The target is pyridoxine/pyridoxamine 5'-phosphate oxidase, the enzyme that makes pyridoxal 5'-phosphate, the active form of vitamin B6.

Its site consists mostly of loops: target residues R8 to R14, D40 to P42, and P100 to V102. Beside them lie target E35, A38 and L39 on a helix, and target E103 and R104 on a strand.

Target sequence: MLDLTGHRKEYTTRGLLESDAGTDPLLLFETWLREALALDLPEPYAMTLATATPTGMPSARILLMRHFDERGLVFFSNYHSRKGEELAANPHGAMVFFWPEVERQVRVEGLVERVEAEESDAYHQLRPPESRLGSAASPQSRAIAHRDILEDMVAALRRQYPDGPPRPPHWGGYRLVPSAFEFWQGRPSRLHDRLRFWRDGDGWLRQRLAP

The starting design is a 94-residue minibinder: SEERRRRFERRGREAWDILVRLAGGDPRSAEKLANRVLNRIVRRRGPDTAERLARTFLRRASGKHRRAGERLLERYTREGLDRDDYFDDDDYYD

All structures and binding outcomes here are computational predictions, and none has been measured. Each variant is made from and compared with the parent, the best design so far. Target residues are labelled as such; all others belong to the binder.

## Variant 1: E14D + K32L + L33V

E14 on helix 1 rests against target A38. On helix 2, K32 forms a salt bridge with target E10 and touches target T12, while L33 meets target T13. Predicted binding is essentially unchanged, and the parent stays. D14 loses its contact, L32 keeps only target T12, and V33 merely grazes the surface. A new hydrogen bond from S29 to the backbone of target T12 may offset these losses.

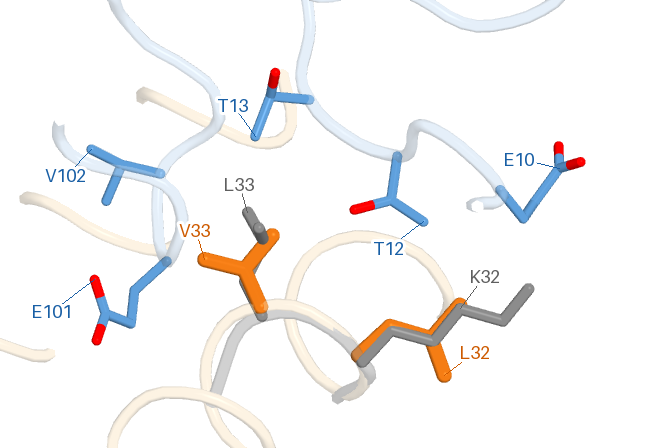
L33V and K32L near target E10, T12 and T13, with old side chains gray, new ones orange and target residues blue. In every panel, a dashed line is a polar contact in that particular model; the text counts only contacts that most of the models share.

## Variant 2: I41R

I41 on helix 2 lies against target D40. The substitution is predicted to be helpful and is carried forward. R41 forms a salt bridge with that aspartate, which probably prefers a positive partner to a hydrocarbon. The gain comes despite Y93 losing contact with target F98 and W184.

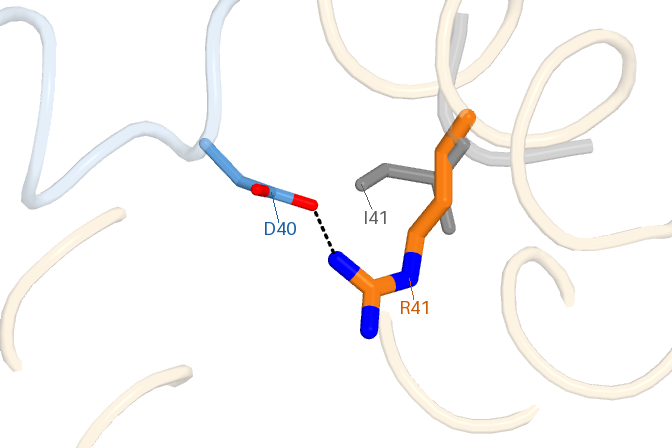
I41R beside target D40.

## Variant 3: R40A + Y92N

R40 on helix 2 touches target P42 and pairs with target E101, while Y92 in the tail has no stable contact. Predicted binding is greatly improved, making this the parent. A40 sits against target E101, N92 remains free, and R36 loses a hydrogen bond to the target E101 backbone. These contacts do not explain the gain, and neither substitution can be credited alone.

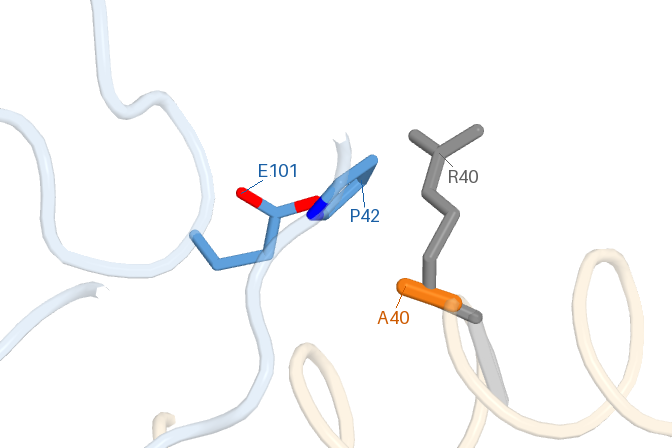
R40A near target P42 and E101, with the old binder overlaid on the new pose.

## Variant 4: L22A + R45K

L22 on helix 1 contacts target V102, and R45 on helix 2 pairs with target D40. Predicted binding is sharply reduced, so both substitutions are dropped. The binder shifts, and A22 only brushes target R104 and Q185. Because K45 keeps the salt bridge, lost hydrophobic packing at position 22 is the likelier cause.

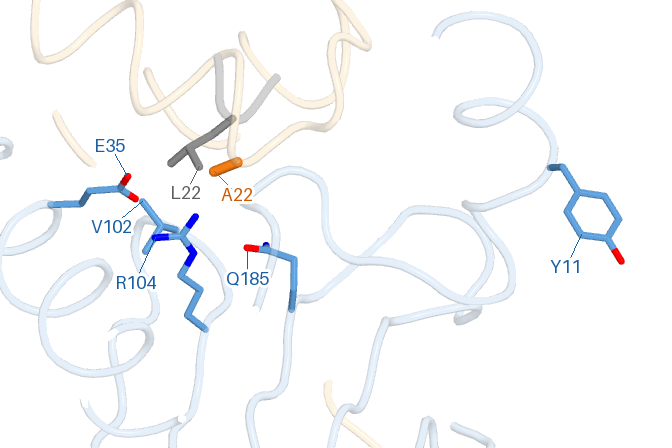
L22A near target V102, R104 and Q185.

## Variant 5: E14K + G24F

E14 touches target A38, while G24 sits in a loop without a regular partner. The pair is predicted to be harmful and is discarded. K14 retains the contact and F24 reaches target R14, so lost packing is not the explanation. The loop may need glycine's flexibility, or the charge reversal may be unfavorable.

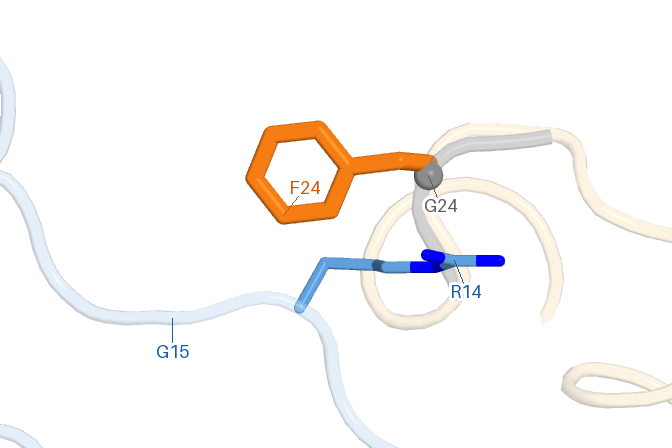
G24F near target R14 and G15, with the old binder overlaid on the new pose.

## Variant 6: R21Y + L22S + R44H

R21 on helix 1 pairs with target E35, and L22 contacts target V102. R44 on helix 2 touches target P42 and holds target D40 by both side chain and backbone. Predicted binding is reduced, and the parent stands. In a shifted pose, Y21 and the S22 backbone hydrogen-bond to target R14, while H44 keeps only target P42. The lost salt bridges and leucine packing probably outweigh these contacts.

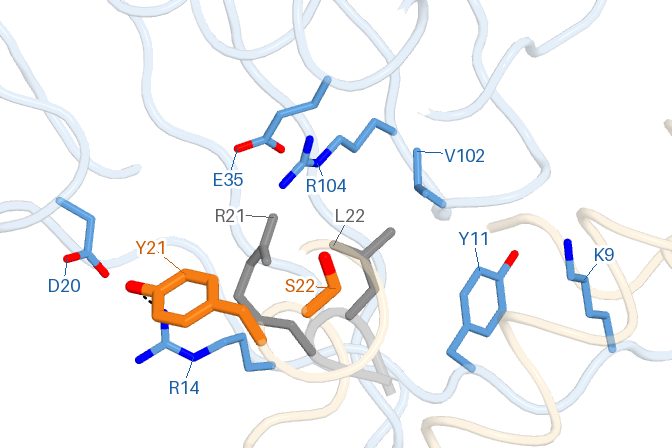
L22S and R21Y near target R14, E35 and V102.

## Variant 7: L33F + A40L

In the parent, L33 grazes target E101 and V102, and A40 touches target E101. Predicted binding is about the same, so neither substitution is kept. The binder moves, bringing F33 against target T12, T13, V102 and E103, and L40 against target L41 and P42. There seems to be room for bulk here, but no net reward.

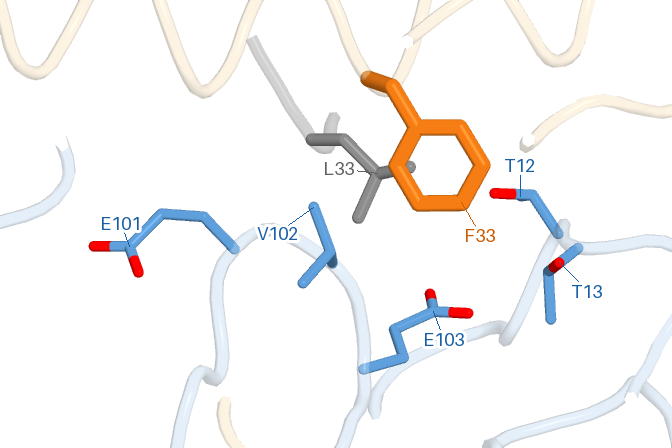
L33F among target T12, T13, V102 and E103.

## Variant 8: R36K + R44W + R45H

R36 on helix 2 touches target E101 and pairs with target E103. R44 and R45 both pair with target D40, and R44 also meets target P42. With predicted binding reduced, the variant is set aside. K36 preserves its salt bridge and W44 still covers the proline, but neither W44 nor H45 pairs with the aspartate, a plausible source of the decline.

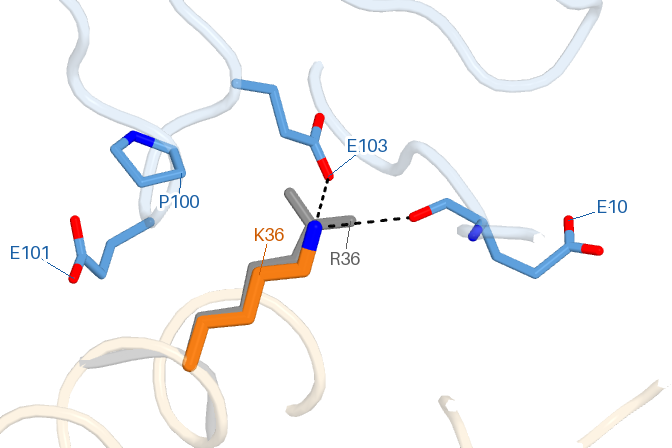
R36K near target E101 and E103, with the old binder overlaid on the new pose.

## Variant 9: A15I + T77S

A15 on helix 1 lightly touches target A38 and L39; T77 on helix 4 has no lasting contact. These substitutions are predicted to be harmful and are not retained. I15 presses on target L39, but the pose changes and I18 leaves target E35. The larger side chain may displace helix 1, although T77S could also contribute.

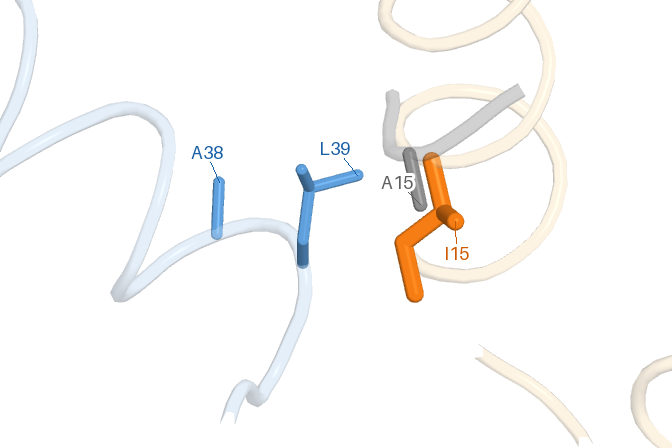
A15I beside target A38 and L39.

## Variant 10: L19Y + A23H

On helix 1, L19 rests on target L39, while A23 has no consistent partner. Predicted binding is greatly reduced, and the parent remains. The variant cannot be placed reliably on the target, so its contacts are unknown. One or both rings may be too large for this part of the helix.

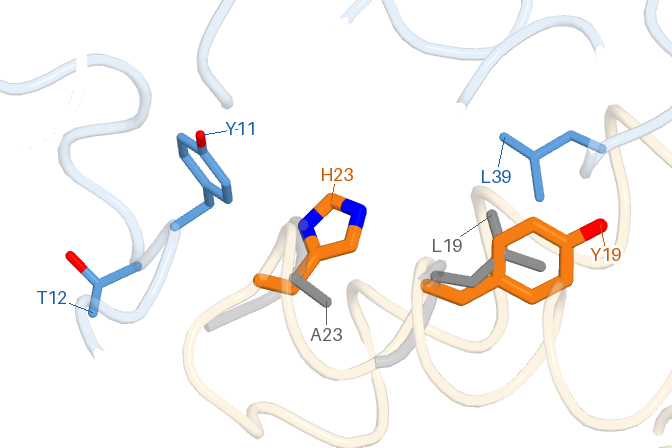
A23H and L19Y overlaid on the parent's pose, near target Y11, T12 and L39.

## Variant 11: L22M + R45G

L22 contacts target V102, and R45 pairs with target D40. The combination reduces predicted binding and is dropped. M22 keeps target V102 and also reaches target E35 and L39, whereas G45 loses the salt bridge. That loss, perhaps with glycine's tendency to loosen helices, is the likelier cause.

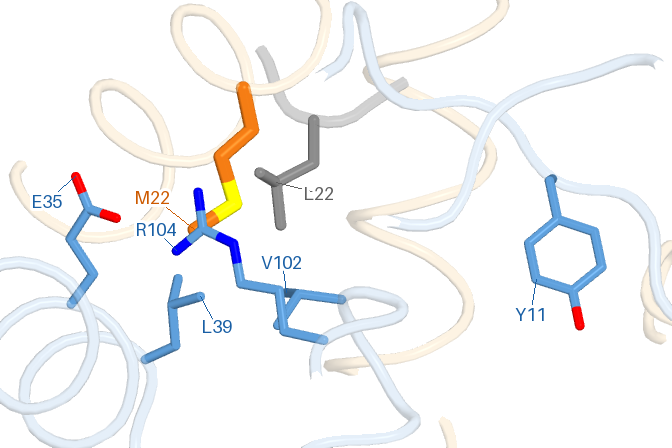
L22M among target E35, L39 and V102.

## Variant 12: A23P + R45A

A23 makes no stable contact, while R45 bridges to target D40. A large reduction in predicted binding leaves the parent in place. P23 skims target T12, T13 and R14, and A45 has no partner. Proline may distort helix 1, compounding the loss of the salt bridge.

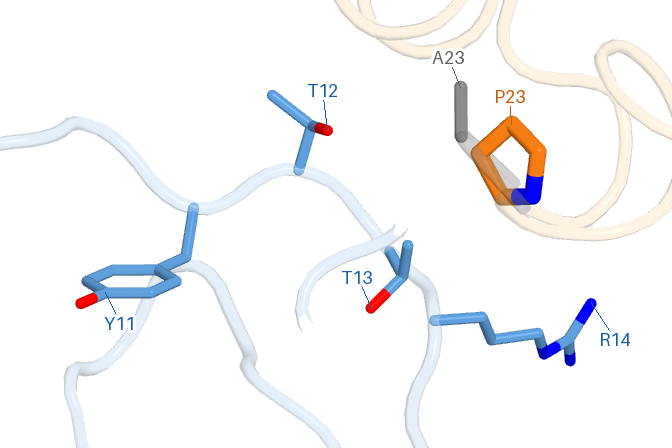
A23P near target T12, T13 and R14.

## Variant 13: L33M + E79R + D94H

L33 only brushes target E101 and V102. Neither E79 on helix 4 nor the terminal D94 steadily engages the target. Predicted binding is improved, and this becomes the parent. M33 settles against target T13 and K32 adds packing against target E10, while R79 and H94 stay free. A better local fit may help, as may removing negative charge from a binder facing several acidic residues; the effects cannot be separated.

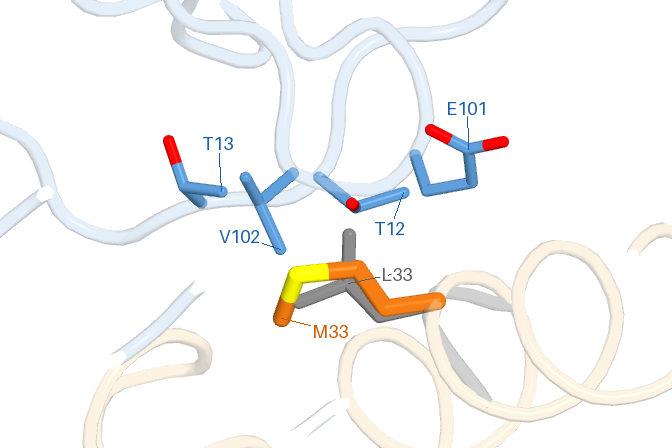
L33M near target T13, E101 and V102, with the old binder overlaid on the new pose.

## Variant 14: R21N + R36N + R45T

R21, R36 and R45 form salt bridges with target E35, E103 and D40, respectively. Replacing them is predicted to be harmful, so the arginines stay. N21 and N36 make hydrogen bonds with target R14 and E101, but those salt bridges disappear, the binder shifts, and K32 no longer pairs with target E10. Neutral polar groups appear to be poor replacements for this set of charges.

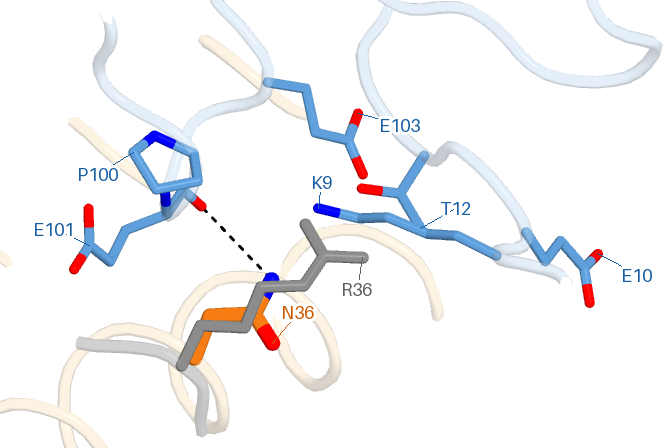
R36N near target E10, E101 and E103.

## Variant 15: G80S

G80 on helix 4 has no regular target contact. Predicted binding is effectively unchanged, and the parent is kept. Although the pose moves, S80 also stays off the target, which probably explains its small influence.

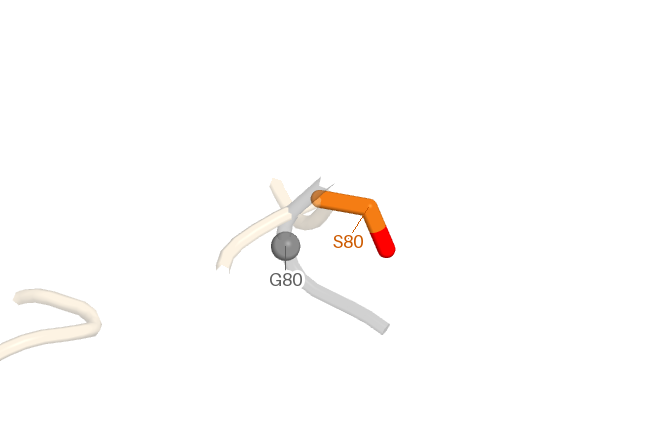
G80S, with no target residue close enough to draw.

## Variant 16: L19I + E31R + T56V

L19 lies on target L39; E31 on helix 2 and T56 on helix 3 lack stable contacts. The set is predicted to be harmless but offers no gain and is not adopted. I19 keeps target L39, while R31 and V56 remain unengaged. A similarly sized aliphatic residue seems sufficient at position 19.

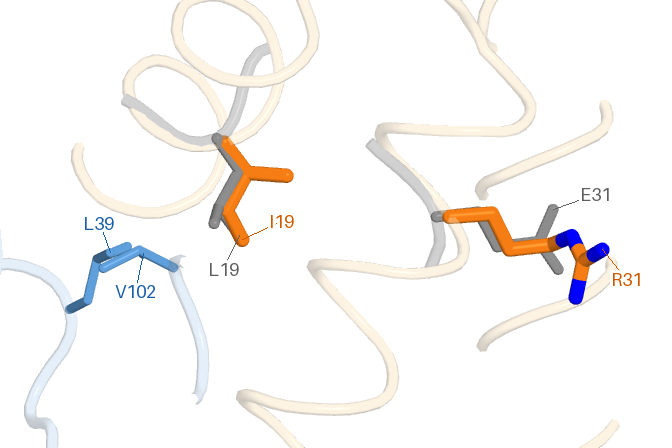
L19I and E31R with target L39 and V102.

## The resulting design

The best design is variant 13, carrying L33M + R40A + I41R + E79R + Y92N + D94H. Its predicted binding is greatly improved over the start, and its interface is modelled with confidence.

Final sequence: SEERRRRFERRGREAWDILVRLAGGDPRSAEKMANRVLNARVRRRGPDTAERLARTFLRRASGKHRRAGERLLERYTRRGLDRDDYFDDDDNYH

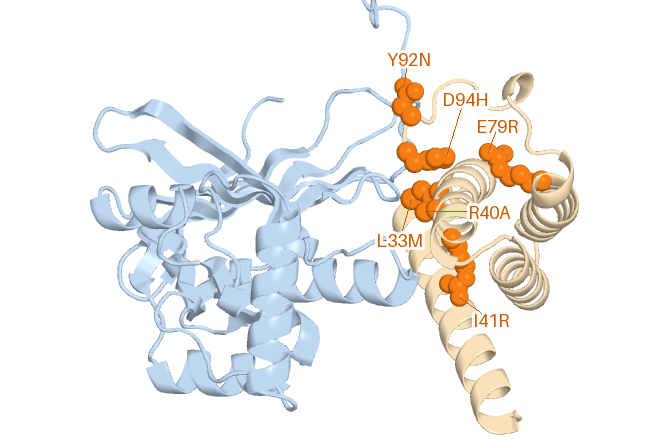
The final complex, with the target pale blue, the binder pale orange and side chains that differ from the start as orange spheres.

The predictions favor positive side chains facing the target's acidic residues. R41, R44 and R45 surround target D40, while R21, K32 and R36 pair with target E35, E10 and E103. I41R is the only gain traced to a single substitution. Every variant replacing R45 has reduced predicted binding, though always alongside other changes, whereas K32 appears more dispensable.

On helix 1, the predictions favor moderate aliphatic side chains: I18 and leucine or isoleucine at 19 against target L39, L22 against target V102, and a small A15. On helix 2, M33 and A40 belong to the best combination, though these positions seem to tolerate larger hydrophobic residues. The modelled results argue against stripping the charges around target D40, shrinking L22, adding bulk at positions 15, 19, 23 or 24, or putting proline at position 23.